# Tracing mutations across an antibody interface with a Bacillus XtrA/YqaO family protein

The target is an XtrA/YqaO family protein from Bacillus: MKPKTITINDDLSFTGTMEKGKIRVIVVDGNNGTAYETDAPEHGKTIIQTINGKCKRVDYEIGHKLD

The starting binder is an antibody Fv: VH: EVQLEESGPELVKPGASVKISCKASGYTFTGGRANWLRQKPGQGLEWIGWVIKDQTNYNEKFKDKATLTADTSSSIVYMHLSSLTSDDNAVYFCTRQRLTSPVVYWGEGTLLTVSS VL: DILMTQTPLSLPVSLGDQASISCRSSQSLVELDDDNMLEWYLQKPGQSPTLLIYKASNRASGVPDRFSGSGSGTDFTLKISRVEAEDLGVYYCFQTYDAPYTFGAGTKLEVK

Predicted starting complex, target first:
């Protein structure tokens, strides 16, 4: 769940991979030439927090079913 | 081995423009990030902006002073400085870095002198 | 803009001494992957800066192991375990976390 760096190539492209059972969120920062991937929780929300155009934090809101 | 060759020293009059070049030698460098920076006499370093492929990002301080371009066919990047004054007296450095690598190459610097 | 504050601005040493230089940023430099986007450079008189440390603690290729970087978030330190004559010059910290990229004011390492 912690974000991981995705390599941006010199032509500005990047390569991601699919993983069965995962919903992936990809953040590309065009101001700094960086990219990150994170997996969404099975239940909940993935929140991209930006301040002045910079992605400062990725937050996860995780739900659990109660018996 | 990569070396960056900047264009030579410039002595210009106030109000003129100059175009400084930065050529990578040693291998073809057709992509990655190119930065421009300046260092005024006896002072520290300031970032001017970068060019990556056909995209640019400027320090707001320099957006009306500097224009960055790249010639991908010849591995040369350029910085055009306009409306020069003595406040622009500095050494101007280029750097080049592949986006996949921590290795940063530096040019030797281009001395710009704006005379009165 | 991220302000980078270096201390001290001048650091006189005897050759063979340990030296320590501090760099503080006005914002955290920690990226989403926990990397600290802080670099250390040495600029010798009349020369271009040379990269010593990237991502706060990684020595660049060819940099002697007497150089070490540490710190996280907003507080960073460069240490030189045994200063040699070739180490003299001005040291800069530099953040690449967010544009505009910014340098500290520099620390001049000189013989006392």
């Amino acid at each position: 769940m912690k974000p991981k760096t995705i390599t941006i190539n010199d032509d500005l492209s990047f390569t991601g991979t699919m993983e069965k059972g995962k919903i992936r969120v990809i953040v590309v920062d065009g101001n700094n030439g960086t990219a990150y991937e994170t997996d969404a929780p099975e239940h909940g929300k993935t929140i991209i927090q930006t301040i002045n155009g910079k992605c400062k934090r990725v937050d996860y809101e995780i739900g659990h079913k109660l018996d | 081995e990569v070396q960056l060759e900047e264009s030579g020293p410039e002595l210009v009059k106030p109000g003129a423009s100059v175009k400084i070049s930065c050529k990578a030698s040693g291998y073809t460098f057709t992509g990655g990030r190119a930065n421009w920076l300046r260092q005024k006499p006896g002072q520290g370093l300031e970032w001017i902006g970068w060019v990556i492929k056909d995209q640019t990002n400027y320090n707001e301080k320099f957006k009306d002073k500097a224009t960055l371009t790249a010639d991908t066919s010849s591995s040369i990047v350029y910085m055009h400085l306009s409306s020069l004054t003595s406040d622009d007296n500095a050494v101007y450095f280029c750097t080049r870095q592949r986006l996949t690598s921590p290795v940063v190459y530096w040019g030797e610097g281009t001395l710009l002198t704006v005379s009165s | 803009d991220i302000l980078m504050t270096q201390t001290p601005l001048s650091l006189p040493v005897s050759l063979g001494d340990q030296a320590s230089i501090s760099c503080r940023s006005s914002q955290s430099l920690v990226e989403l992957d926990d990397d600290n986007m802080l670099e250390w450079y040495l600029q010798k008189p009349g020369q271009s800066p040379t990269l010593l440390i990237y991502k706060a603690s990684n020595r660049a290729s060819g940099v002697p192991d007497r150089f070490s970087g540490s710190g996280s978030g907003t507080d960073f330190t460069l240490k030189i375990s045994r200063v040699e004559a070739e180490d003299l010059g001005v040291y800069y910290c530099f953040q690449t976390y967010d544009a505009p990229y910014t340098f500290g004011a520099g620390t001049k390492l000189e013989v006392k």

Binder residues carry the prefix H: (heavy chain) or L: (light chain), and target residues have none. Numbering runs sequentially along each chain, without an antibody numbering scheme. Every structure and effect described here comes from a prediction model, and no binding was measured.

The site spans loops and strands. The heavy chain sits against the target's T7–L12 stretch, while the light chain meets K2, P3, T5, Y36 and the K54–V58 strand. Both chains reach the loop containing N31 and N32.

## H:G31→D/H:I52→M

This variant is a far poorer predicted binder than the starting design. Originally, H:G31 in CDR-H1 only grazes D10, and H:I52 in CDR-H2 rests against L12. The model cannot place the variant reliably, so its contacts are unknown. An aspartate near the acidic D10 may be repelled, but the methionine could also contribute.

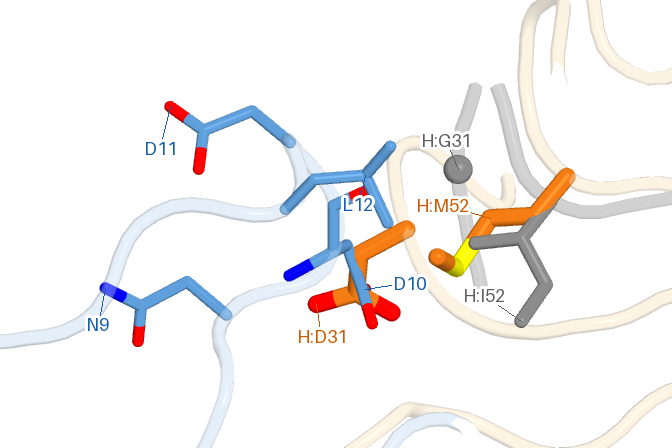
H:G31→D/H:I52→M laid onto the earlier design's pose near N9, D10, D11 and L12, with old side chains gray, new ones orange and target residues blue. Each close-up shows one of several predicted models, with close polar atoms joined by dashes; the text counts only contacts that most of the models share.

## H:D54→Y/L:Y97→F

The modelled interaction gets much weaker. H:D54 has only a glancing contact with L12, while L:Y97 in CDR-L3 lies against K54 and hydrogen-bonds to it through its own backbone. Phenylalanine keeps the ring and removes just the hydroxyl, whereas tyrosine adds considerable bulk at H:54. No dependable pose emerges to show which change matters.

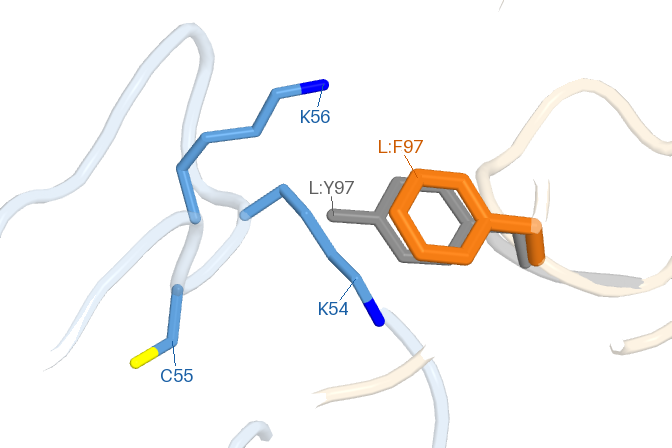
L:Y97→F beside K54, C55 and K56.

## H:T100→F/L:Y97→D

Together these mutations are expected to hurt. They replace a small CDR-H3 side chain touching T7 with a large ring, and the ring against K54 with a short acid. Aspartate might seem a natural partner for lysine, but it offers much less packing surface. The variant's placement is uncertain, so neither effect can be checked.

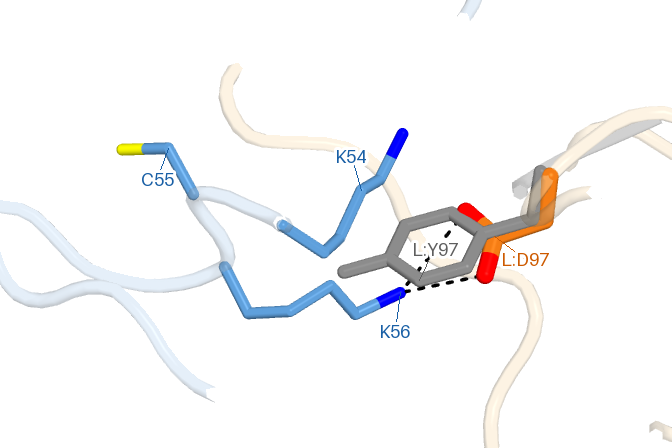
L:Y97→D with K54, C55 and K56.

## H:Q55→Y/L:Y97→W

This pair is predicted to diminish binding sharply. Both mutations enlarge a residue already in contact, H:Q55 with L12 and L:Y97 with K54. Crowding is possible, though the model gives no trustworthy arrangement to inspect. All three replacements of L:Y97 come with a second mutation, so they do not establish that tyrosine is essential.

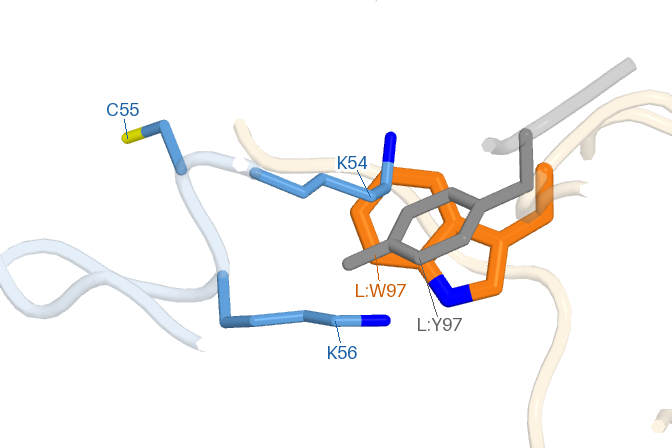
L:Y97→W next to K54, C55 and K56.

## H:R33→N/L:Y101→L

Predicted binding falls steeply. Both original residues engage N32: H:R33 hydrogen-bonds to its backbone, and L:Y101 both bonds to it and packs against it. The new pose is unresolved, but asparagine has less reach than arginine and leucine's side chain cannot form hydrogen bonds, so the hold on this loop may loosen from two sides.

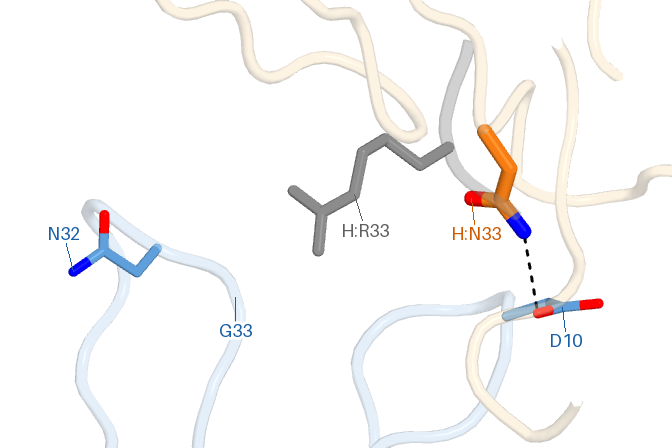
H:R33→N near D10, N32 and G33.

## H:K53→Y

Tyrosine here makes a poorer predicted binder. H:K53 lies along D11 and L12 and donates a hydrogen bond to the D11 backbone. The model does not settle on a pose for the variant. A flexible, positive side chain plausibly suits this acidic loop better than a rigid, neutral ring.

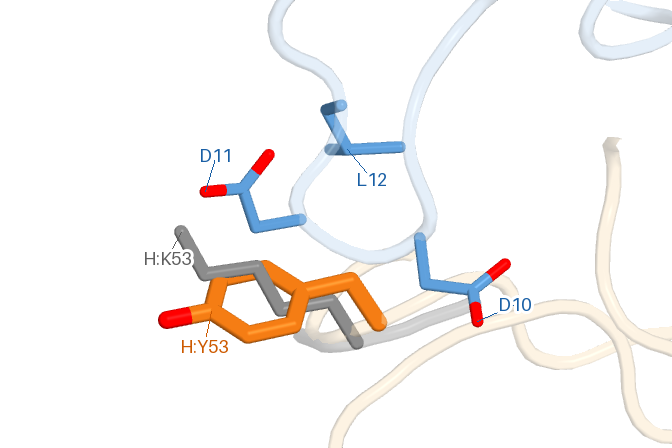
H:K53→Y beside D10, D11 and L12.

## L:A99→L

The modelled interaction weakens. Alanine's backbone hydrogen bond to N32 gives way to leucine packing against N31. Nearby, L:D98 loses its own bond to N32, and H:N57 shifts its bond from the backbone of N31 to the side chain. The larger residue seems to disturb a polar network, at a cost that neither the new packing nor relief of L:D98's like-charge approach to D29 repays.

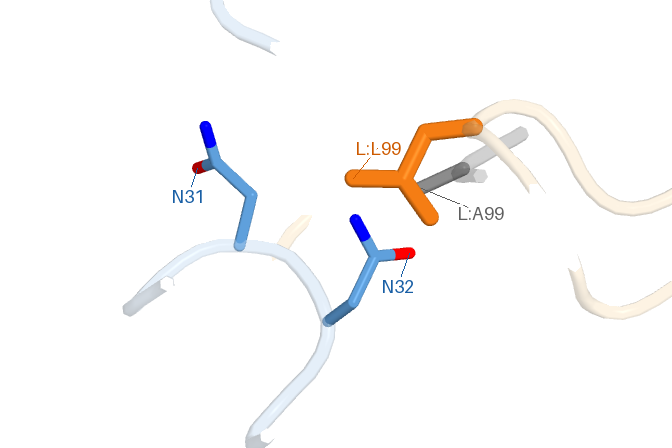
L:A99→L with N31 and N32.

## L:L32→F/L:D98→P

This combination is expected to hurt badly. L:L32 in CDR-L1 nestles among P3, Y36, R57 and V58. L:D98 bonds to N32 and touches K54, though it sits close to the similarly charged D29. Phenylalanine may overfill the leucine's space, or proline may distort CDR-L3. Without a credible pose, both remain conjecture.

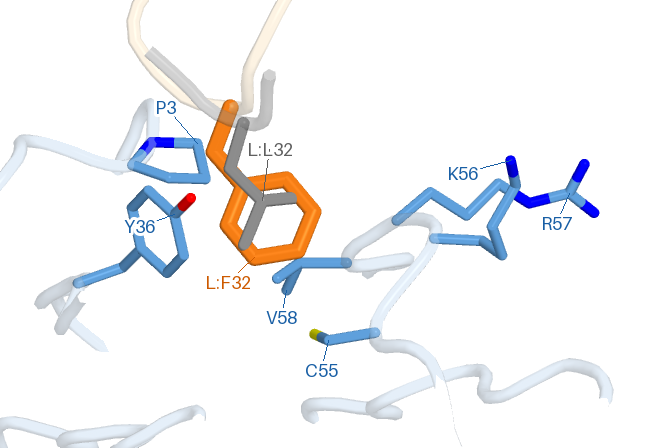
L:L32→F among P3, Y36 and C55–V58.

## H:L99→M

Methionine is predicted to boost binding. The leucine in CDR-H3 packs only against I8 and makes a backbone hydrogen bond to D10. Methionine keeps both contacts and also packs against N9, D10 and G33. H:G32 gains a backbone-to-backbone bond with D10, while H:K53 loses its bond to D11.

The longer, unbranched side chain probably follows the surface between two target loops more closely. This variant becomes the best design so far, and H:M99 is carried forward.

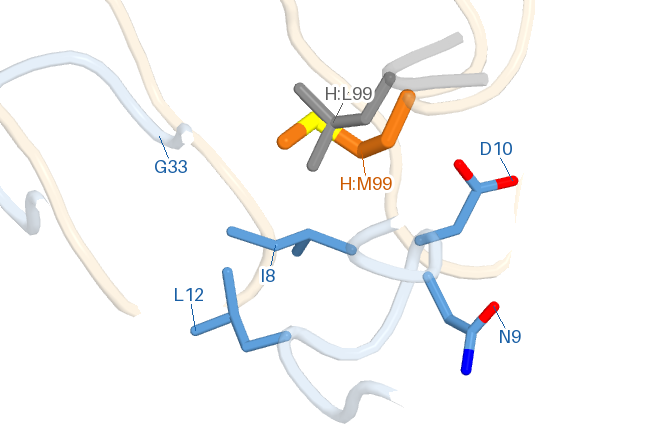
H:L99→M amid I8, N9, D10, L12 and G33.

## L:E31→L

Compared with the H:M99 design, this is a much poorer predicted binder. Glutamate forms a salt bridge with K54 and both packs against Y36 and hydrogen-bonds to it. Leucine hardly reaches either residue. H:W50 also loses its hold on N31, and L:Q27 its bond to K56, although L:Y97 gains a backbone bond to N32. The carboxylate appears to help position the wider interface.

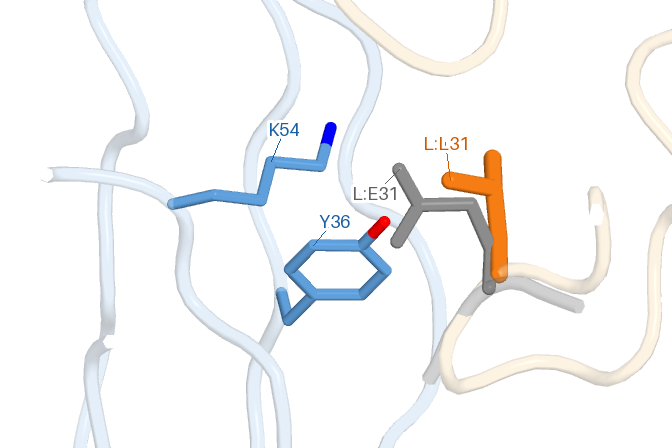
L:E31→L next to Y36 and K54.

## L:L32→S/L:D33→R

These mutations are predicted to diminish binding. Serine retains leucine's contact with P3 but gives up Y36 and R57, and arginine merely packs against T5 where aspartate made a hydrogen bond. The neighbours rearrange: L:D98 gains a salt bridge to K54 as L:E31 loses one, and L:Q27 releases K56. Lost packing and reversed charge are both plausible causes.

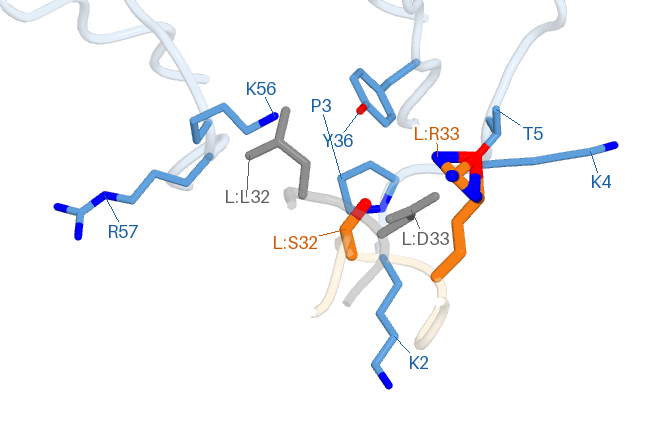
L:L32→S/L:D33→R with K2–T5, Y36, K56 and R57.

## H:I52→L

Predicted binding is essentially unchanged. Leucine preserves isoleucine's packing against L12 and adds contact with D10, while H:G32 stays bonded to D10 in a different arrangement. Either branched hydrophobic residue seems to fit, and an extra contact need not bring a gain. The best design so far keeps H:I52.

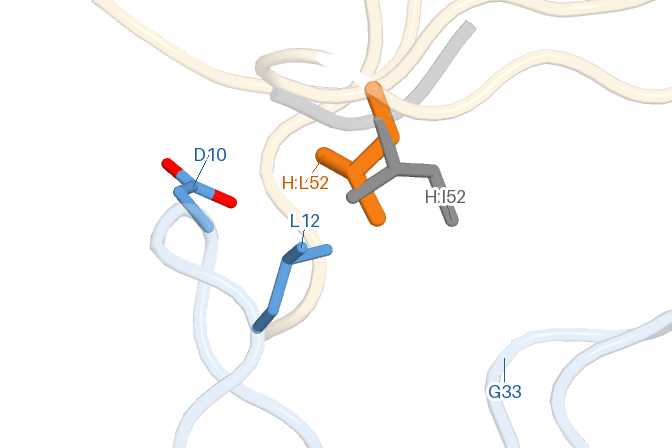
H:I52→L near D10, L12 and G33.

## H:G31→K/L:Y101→W

The modelled interaction gets stronger. Lysine packs against D10, which glycine only brushed, and H:I52 now touches D10 too. Tryptophan hydrogen-bonds to N32 as tyrosine did, and adds packing that tyrosine lacks in the H:M99 design. Meanwhile, the H:G32 bond to D10 and the H:R33 bond to N32 disappear, and L:E31 replaces L:D98 as the acid close to D29.

A positive charge may suit the acidic loop, although lysine forms no salt bridge, and the broader ring may cover N32 better. Neither mutation is tested alone, so the gain belongs to the pair. Both join H:M99 in the best design so far.

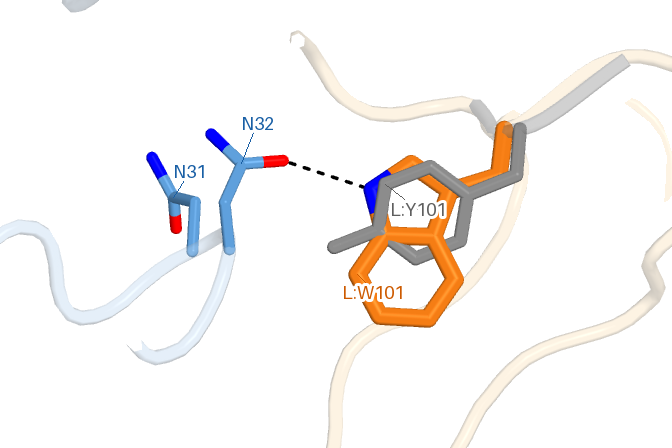
L:Y101→W beside N31 and N32.

## H:R98→Q/L:D34→E

A large loss of predicted binding follows. Each original residue packs against an oppositely charged partner and forms a salt bridge: H:R98 with D10, and L:D34 with K2. Glutamine removes the charge, while glutamate keeps it on a longer side chain. Losing the D10 bridge is a reasonable suspect, but the pose is too uncertain to separate the two.

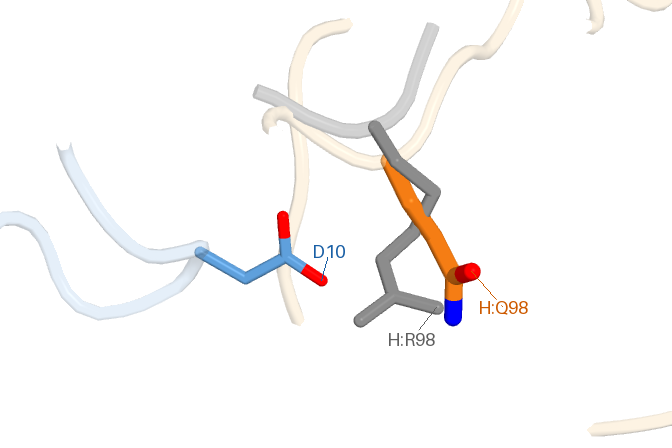
H:R98→Q with D10.

## L:D34→I

Isoleucine is expected to hurt substantially. Aspartate's salt bridge and packing with K2 vanish, and the new side chain finds no stable partner. CDR-L3 gains contacts with K54 and K56, but H:W50 loses packing with N31, as do H:I52 and H:R98 with D10. This suggests that the charge pair at K2 steadies the whole Fv.

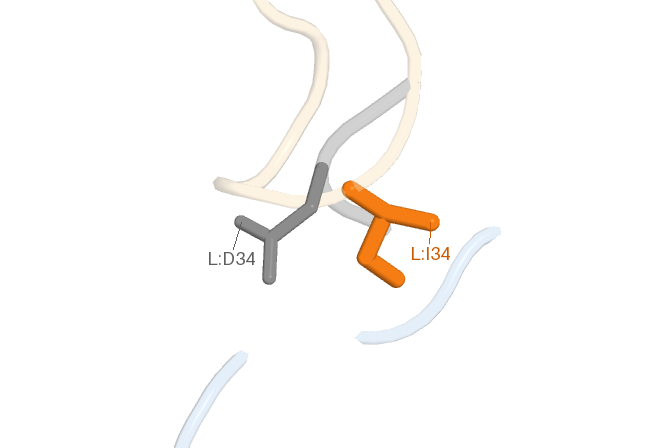
L:D34→I, with the old binder laid onto the new pose and no target residue close enough to be drawn.

## The resulting design

The overall best design carries H:G31→K/H:L99→M/L:Y101→W: VH: EVQLEESGPELVKPGASVKISCKASGYTFTKGRANWLRQKPGQGLEWIGWVIKDQTNYNEKFKDKATLTADTSSSIVYMHLSSLTSDDNAVYFCTRQRMTSPVVYWGEGTLLTVSS VL: DILMTQTPLSLPVSLGDQASISCRSSQSLVELDDDNMLEWYLQKPGQSPTLLIYKASNRASGVPDRFSGSGSGTDFTLKISRVEAEDLGVYYCFQTYDAPWTFGAGTKLEVK

It is a far better predicted binder than the starting design, with moderate confidence in the modelled interface.

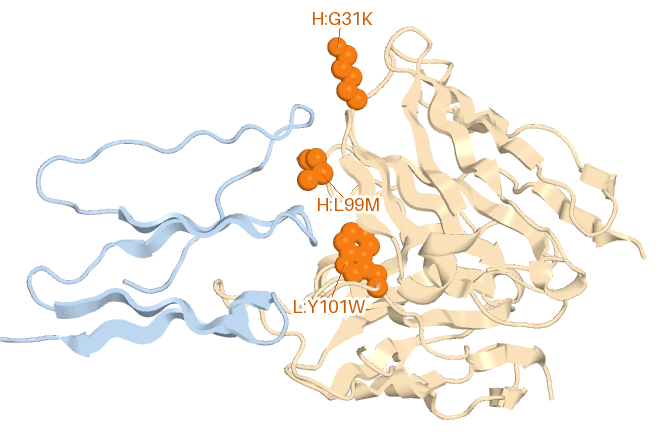
The whole final complex, with the target pale blue, the binder pale orange and side chains that differ from the start as orange spheres.

## What this target wants from a binder

The predictions favor acidic side chains facing the target's lysines: glutamate at L:31 for K54 and Y36, and aspartate at L:34 for K2. Hydrophobic replacements at either position are predicted to be very costly. Between them, L:L32 supplies broad packing around P3 and Y36, though it is only varied alongside other mutations.

Along I8–L12, the models favor flexible methionine at H:99, isoleucine or leucine at H:52, and lysine over tyrosine at H:53. The best design also surrounds D10 with the basic H:R98 and H:K31, whose individual contributions remain untested.

At N31 and N32, the predictions favor keeping the hydrogen-bond network, with a small residue at L:99 and an aromatic hydrogen-bond donor at L:101. Avoid trading these polar contacts for hydrophobic bulk. Added packing is expected to help most when the salt bridges to K2, D10 and K54 survive.